Scientist: The target is an RNA 2',3'-cyclic phosphodiesterase from Gammaproteobacteria: MKRLFFALQFSPAQQQAILTYQMQLITQYPHARIVTADNFHLTLFFLGQVDSEQEPFLLSATKKIAPIDITLTFDKLGYFAKPKIAYLAPSVVPEPLMQLQQQITQLCQQQGFEAQHPEFKPHITLLRKVDHEGPLPACLPLELRVGRFALFHSTQIAGQLRYVPLSE

The starting binder is a nanobody, numbered sequentially along its chain: EVQLVESGGGLVQAGGSLRLSCAASGFTFSSNPMTWYRQAPGKEREWVAAITPLGYTDYADSVKGRFTISRDNSKNTVYLQMNSLKPEDTAVYYCNVVLILPGGRAKFYWGQGTQVTVSS

In silico complex, binder last:
Amino acid sequence: MKRLFFALQFSPAQQQAILTYQMQLITQYPHARIVTADNFHLTLFFLGQVDSEQEPFLLSATKKIAPIDITLTFDKLGYFAKPKIAYLAPSVVPEPLMQLQQQITQLCQQQGFEAQHPEFKPHITLLRKVDHEGPLPACLPLELRVGRFALFHSTQIAGQLRYVPLSE
Amino acid sequence: EVQLVESGGGLVQAGGSLRLSCAASGFTFSSNPMTWYRQAPGKEREWVAAITPLGYTDYADSVKGRFTISRDNSKNTVYLQMNSLKPEDTAVYYCNVVLILPGGRAKFYWGQGTQVTVSS
Repeated sequence: MKRLFFALQFSPAQQQAILTYQMQLITQYPHARIVTADNFHLTLFFLGQVDSEQEPFLLSATKKIAPIDITLTFDKLGYFAKPKIAYLAPSVVPEPLMQLQQQITQLCQQQGFEAQHPEFKPHITLLRKVDHEGPLPACLPLELRVGRFALFHSTQIAGQLRYVPLSE
Repeated sequence: EVQLVESGGGLVQAGGSLRLSCAASGFTFSSNPMTWYRQAPGKEREWVAAITPLGYTDYADSVKGRFTISRDNSKNTVYLQMNSLKPEDTAVYYCNVVLILPGGRAKFYWGQGTQVTVSS
């Protein structure tokens, strides 16, 4: 059984750009947990625990989705109280992203997976275990052109949380 | 042992320039972002500028266009070039690194600071 999710995959250069936003937040939330830059992602669908027998089908199904080219403007730093995360997000969700997320949702539901949340709220988690909403700095817009998504395995490597892409 | 040692501070007239240095040891410098902070008397410590391992930079609005952060990975050193200095820039300037411990916990390391005084 593997803990899997679909997400937009950021390039190393894009991860570095996102990292500058995390660096602005971290001293305001010194007890929060840092998401390492190579784990930055934008979740499209969280699958949870997936049997090894279903994994090849999920990978095969993703190859039927047309190549993506999605421009996102990340212009909001925010906080979700229930999961206790601080995040970077777009205020406007572009139609191609909504379409991709809907396609992935339909594929997952056909395999018996249920959406955990009824509303798609695209965001990049920067900090976890943020115990309270505190000050959020002004957010200069960050434009990213994203050409990849993947099925990710949430695992431990050398005692550290790693999100490893399984496609390819 | 992590050590951060700032230098290059001093007294300068308004409109002048200074270059701060921070020599780092005890961690993998080239893999970690570095940050400058400052603290004026009676005020909270304030974020000034940051630089990522690959050289992406960001600045507080109050210093943007006047200050430039840079790094030399071969010397394990981060710099802050401060131009067009104002009396409001008077502060102790601190170098900072945040290391990621097991479980994603942050460990903050600070230098001792270097005084910058800008006279009118």

Colleague: All structures and effects of edits here are inferred from computed predictions, not measured.

Scientist: Are the binder edits p.Tyr56Ile in CDR2 and p.Phe108Ile in CDR3 predicted to be harmful or helpful?

Colleague: Helpful, apparently, so this variant becomes the working design. Ile56 keeps the tyrosine's contacts with the target's helical Gln16 and Ala17 but loses Ala13. Ile108 stays against target Thr27 and Pro30 but leaves Ile26. Compact branched side chains may fit better than rings, though neither edit can be credited separately.

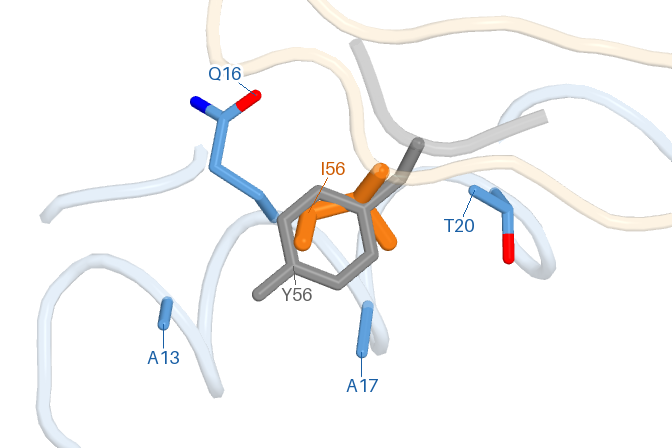
Edit p.Tyr56Ile beside target Ala13, Gln16, Ala17 and Thr20, with the old side chain gray, the new one orange and the target blue. Here and below, any dashes link polar atoms that lie close in one sampled model; the description keeps to bonds found in a majority of the models.

Scientist: Does p.Gly55Ala in CDR2 improve predicted recognition of the target?

Colleague: No, recognition looks unaffected, and Gly55 stays. Neither residue makes lasting contact with the target, so the added methyl group has little to offer.

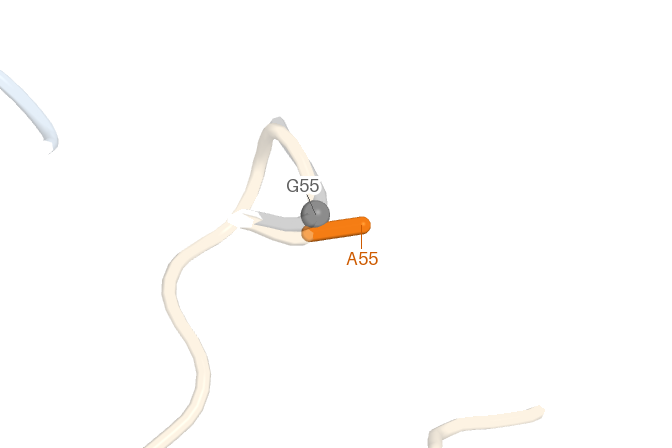
Edit p.Gly55Ala, with no target residue near enough to draw.

Scientist: Is modelled binding enhanced by p.Ile56Asp?

Colleague: No, it is greatly diminished, and Ile56 stays. The isoleucine rests on target Gln16 and Ala17, whereas the aspartate variant has no reliable placement on the target. Covering that patch with a carboxylate probably costs hydration and sacrifices nonpolar contact.

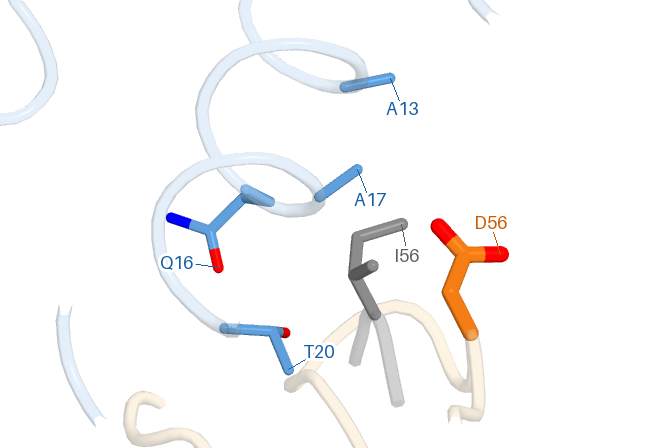
Edit p.Ile56Asp beside target Ala13, Gln16, Ala17 and Thr20.

Scientist: Is pairing p.Thr52Val with p.Leu54Ile in CDR2 favourable or unfavourable for predicted binding?

Colleague: Strongly unfavourable, so both are dropped. Valine matches threonine's shape but lacks the hydroxyl, and the hydrogen bond to target Gln16 disappears. Ile54 still touches Gln16 but trades target Pro12 for Ala13. The binder shifts, losing contacts from Ala50 to target Met23, Ile56 to Gln16, and Asp58 to Thr20. The missing hydroxyl is a plausible cause, but Ile54 could contribute.

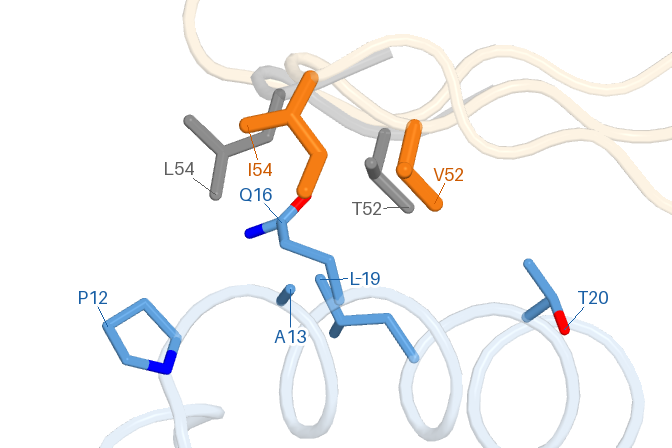
Edits p.Thr52Val and p.Leu54Ile beside target Pro12, Ala13, Gln16, Leu19 and Thr20.

Scientist: Do p.Leu99Phe and p.Ala106Tyr, both in CDR3, reduce predicted affinity?

Colleague: No, it seems to increase, and both join the working design. Ala106 touches target Ile26 and Ile34. Tyrosine keeps those, adds Pro30, and hydrogen-bonds to the backbone of Ile26 and Tyr29, so its ring and hydroxyl both appear useful where the helix gives way to a loop. Binder Ile100 gains target Thr36, while Ile108 loses Pro30. Position 99 has no consistent target contact either way, but an indirect contribution remains possible.

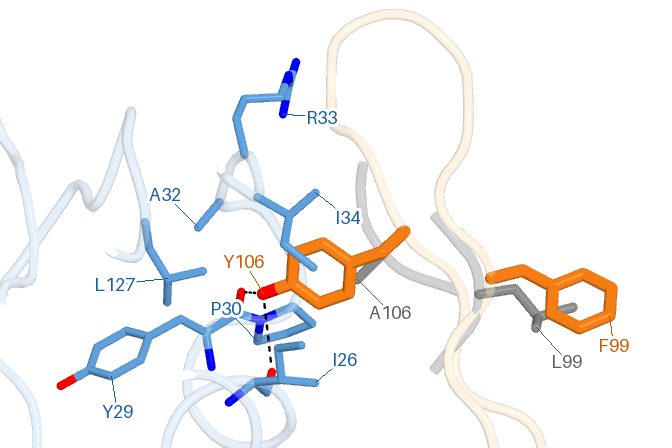
Edits p.Leu99Phe and p.Ala106Tyr, with target residues including Ile26, Tyr29, Pro30 and Ile34.

Scientist: Is p.Ile56Asn with p.Tyr106Leu a predicted improvement or regression over the working design?

Colleague: A large regression, and neither is kept. No convincing complex emerges. Asparagine puts a polar amide where Ile56 lies against target Gln16 and Ala17, and leucine cannot make Tyr106's hydrogen bonds to the target backbone. Either could be responsible.

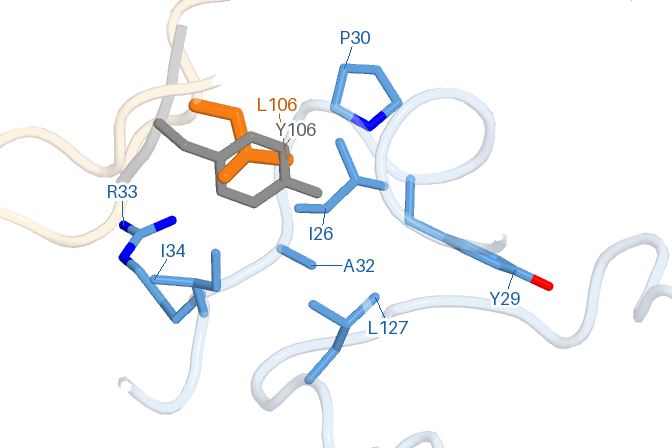
Edit p.Tyr106Leu, overlaid on the earlier design's pose, near target Ile26, Tyr29, Pro30 and Ile34.

Scientist: Is p.Ile56Phe expected to be harmful or helpful?

Colleague: Harmful, apparently, so isoleucine remains. Phenylalanine touches the same target Gln16 and Ala17, but other contacts go: binder Pro33 with target Leu19, Leu54 with Pro12, and Ile100 with Thr36. The larger ring may alter how the binder sits, suggesting that shape matters here as well as hydrophobicity.

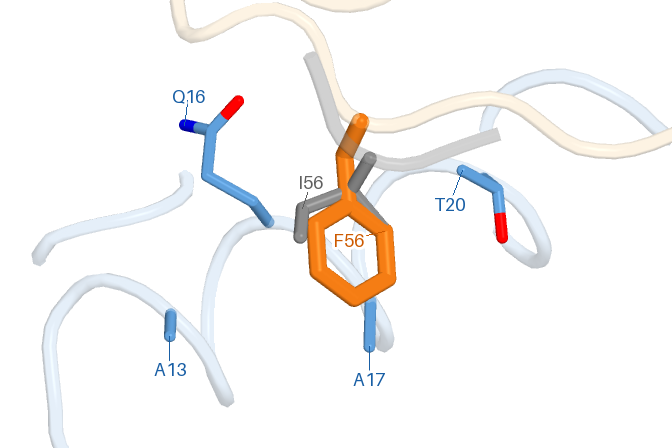
Edit p.Ile56Phe beside target Ala13, Gln16, Ala17 and Thr20.

Scientist: Does p.Asp58Asn in CDR2 confer better modelled recognition?

Colleague: Yes, recognition improves, and Asn58 enters the working design. Aspartate hydrogen-bonds to target Thr20 and Gln24. Asparagine gives up the Gln24 bond, keeps its bond and packing with Thr20, and also leans on Tyr21. Binder Ile56 regains target Ala13 and Lys64 reaches Leu140, while Leu54 loses Pro12. A neutral amide is probably easier to bury against this uncharged stretch of helix.

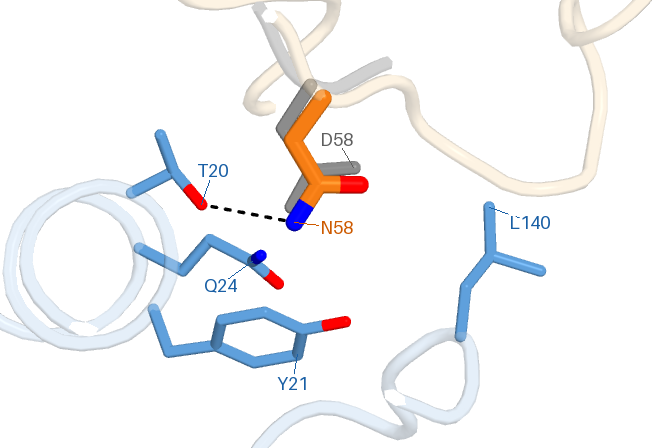
Edit p.Asp58Asn beside target Thr20, Tyr21, Gln24 and Leu140.

Scientist: Is predicted binding enhanced by p.Tyr59Phe in CDR2?

Colleague: No, it is essentially unaltered, and Tyr59 stays. Either ring only grazes target Leu140, so the hydroxyl seems to matter little to the interface.

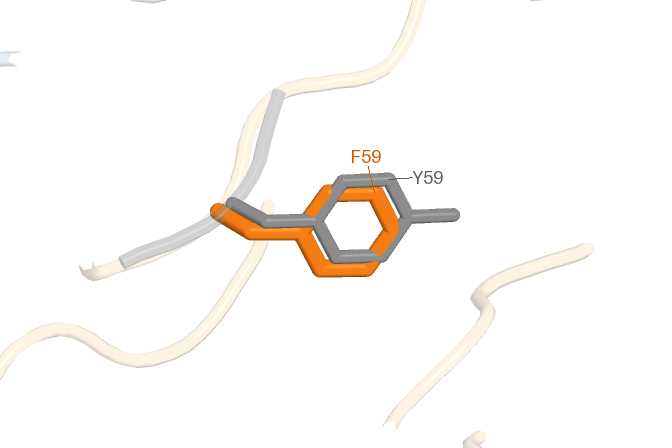
Edit p.Tyr59Phe, with no target residue within drawing range.

Scientist: Is p.Tyr59His with p.Tyr106Leu favourable or unfavourable in the predictions?

Colleague: Very unfavourable, and the working design stands. His59 brushes target Leu140 as tyrosine does. Leu106 still contacts target Ile26, Pro30 and Ile34, but both hydrogen bonds to the backbone vanish. Binder Tyr37 and Leu54 also lose hydrogen bonds, to target Met23 and Gln16 respectively, and Ile56 leaves Ala13, though Thr52 gains Leu19. Position 106 is the likelier culprit, but this pair alone cannot settle it.

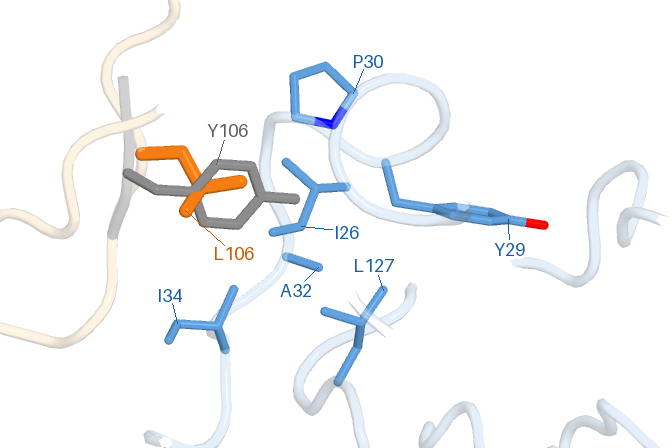
Edit p.Tyr106Leu near target Ile26, Tyr29, Pro30 and Ile34.

Scientist: Do p.Thr52Tyr and the CDR3 edit p.Gly104Trp reduce computed affinity?

Colleague: Yes, it seems to fall sharply, and both are discarded. Thr52 hydrogen-bonds to target Gln16, and Gly104 pairs backbone to backbone with target Ile34. With large rings at both sites, the binder finds no dependable position. Crowding at either could explain that.

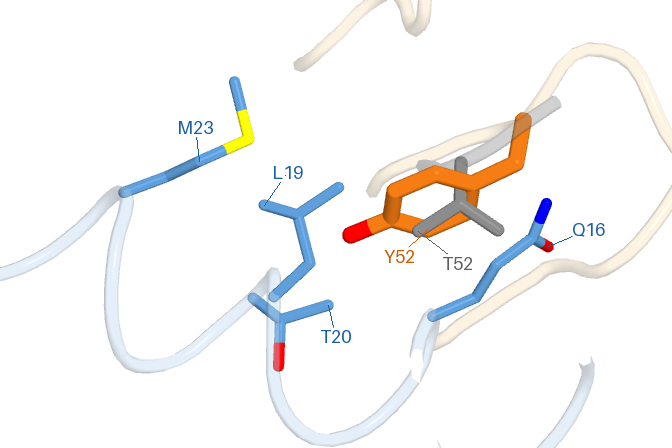
Edit p.Thr52Tyr beside target Gln16, Leu19, Thr20 and Met23.

Scientist: For modelled binding, is p.Gly104Ser an improvement or a regression?

Colleague: Neither; it performs on par, so Gly104 stays. Serine preserves the backbone bond to target Ile34 and adds packing against Arg33 and Ile34, while binder Tyr106 picks up target Ala32. A small side chain seems to fit, but the extra contacts bring no evident benefit.

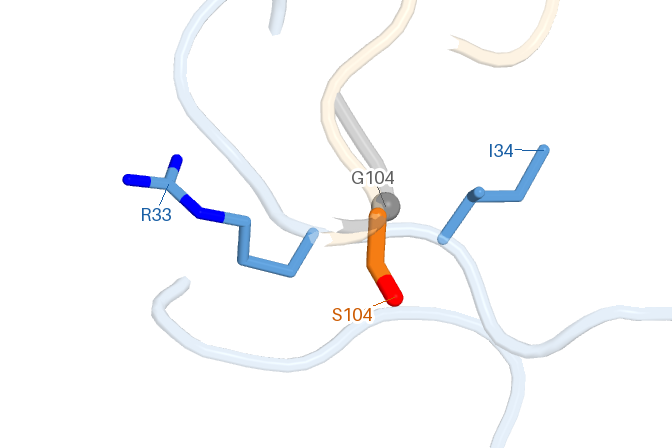
Edit p.Gly104Ser beside target Arg33 and Ile34.

Scientist: Are p.Thr52Trp and p.Tyr106Asp together predicted to be harmful or helpful?

Colleague: Very harmful, apparently, and neither is carried forward. The binder's placement becomes uncertain. Tryptophan replaces the small hydrogen-bonding partner of target Gln16 with a bulky ring, while aspartate brings charge to the nonpolar patch of target Ile26, Pro30 and Ile34. Both look like poor matches, but their effects cannot be separated.

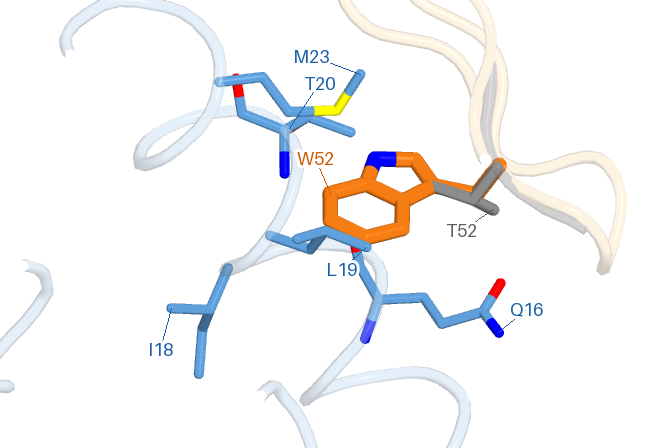
Edit p.Thr52Trp, overlaid on the earlier design's pose, near target Gln16, Leu19, Thr20 and Met23.

Scientist: Does p.Tyr59His alone improve predicted recognition?

Colleague: No, recognition is about the same, and Tyr59 remains. Histidine likewise only skims target Leu140, and binder Lys64 loses its contact there without apparent cost. That points to p.Tyr106Leu as the main problem in their earlier pairing, and suggests that nonpolar contact alone cannot replace Tyr106.

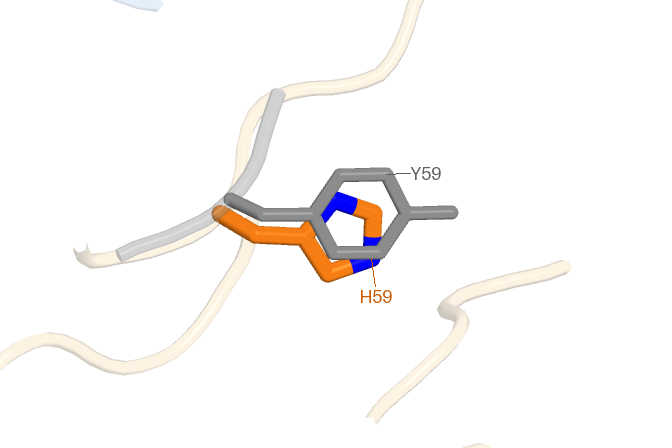
Edit p.Tyr59His, with no target residue close enough to show.

Scientist: Is expected binding enhanced by p.Thr52Ile with the CDR3 edit p.Asn96Thr?

Colleague: No, it is diminished, so both are left out. Ile52 spreads across target Gln16, Leu19 and Thr20 but cannot form threonine's hydrogen bond. Thr96 lacks even asparagine's faint contact with target Thr27. Binder Pro33 loses target Leu19, Ala50 loses Met23, and Tyr37 loses its bond to the Met23 backbone. Extra packing at 52 may not compensate for the hydroxyl, though Thr96 could share the blame.

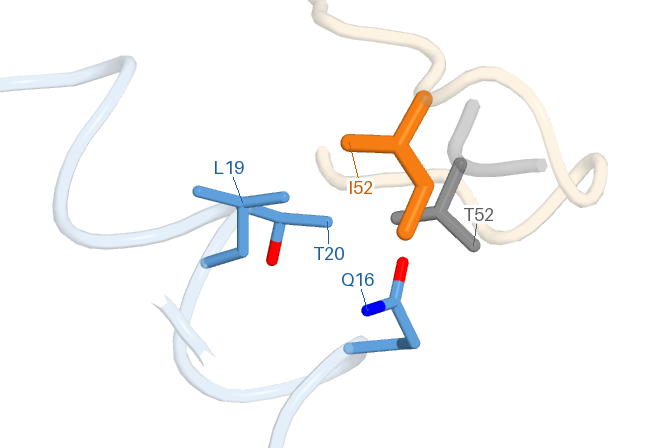
Edit p.Thr52Ile beside target Gln16, Leu19 and Thr20.

Scientist: Which design comes out best overall?

Colleague: The one carrying p.Tyr56Ile, p.Asp58Asn, p.Leu99Phe, p.Ala106Tyr and p.Phe108Ile. It is predicted to bind far better than the start, with a confidently modelled interface.

Its sequence is: EVQLVESGGGLVQAGGSLRLSCAASGFTFSSNPMTWYRQAPGKEREWVAAITPLGITNYADSVKGRFTISRDNSKNTVYLQMNSLKPEDTAVYYCNVVFILPGGRYKIYWGQGTQVTVSS

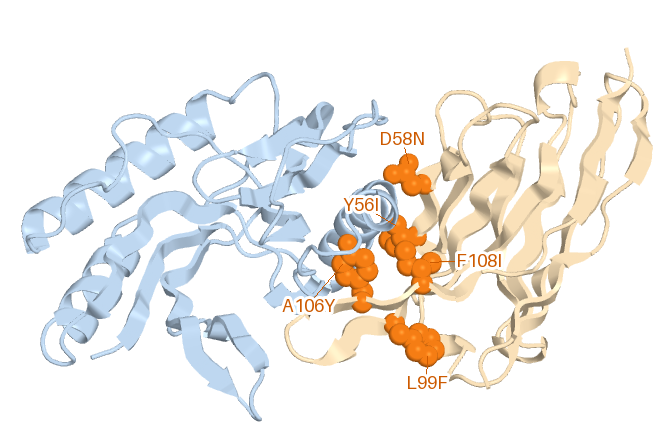
The whole final complex, with the target pale blue, the binder pale orange and side chains that differ from the start as orange spheres.

Scientist: What does this target want from a binder?

Colleague: The predictions favour a binder that covers the target's helical face from Ala13 to Thr27 and the loop through Ile34. Along the helix, they favour a small hydrogen-bonding threonine at binder position 52, a compact hydrophobic isoleucine at 56, and a neutral amide at 58. Binder Pro33, Tyr37, Trp47, Ala50, Leu54 and Ile108 supply further contacts.

At the loop, they favour tyrosine at binder position 106, with both packing and hydrogen bonds to the target backbone, and a small residue at 104 that preserves backbone pairing with target Ile34. Binder positions 55 and 59 tolerate the edits tried but offer no gain.

The predictions disfavour aspartate or phenylalanine at 56 and leucine at 106. Nonpolar or bulky replacements at 52, asparagine at 56, tryptophan at 104 and aspartate at 106 also look best avoided, though each appears only alongside another edit.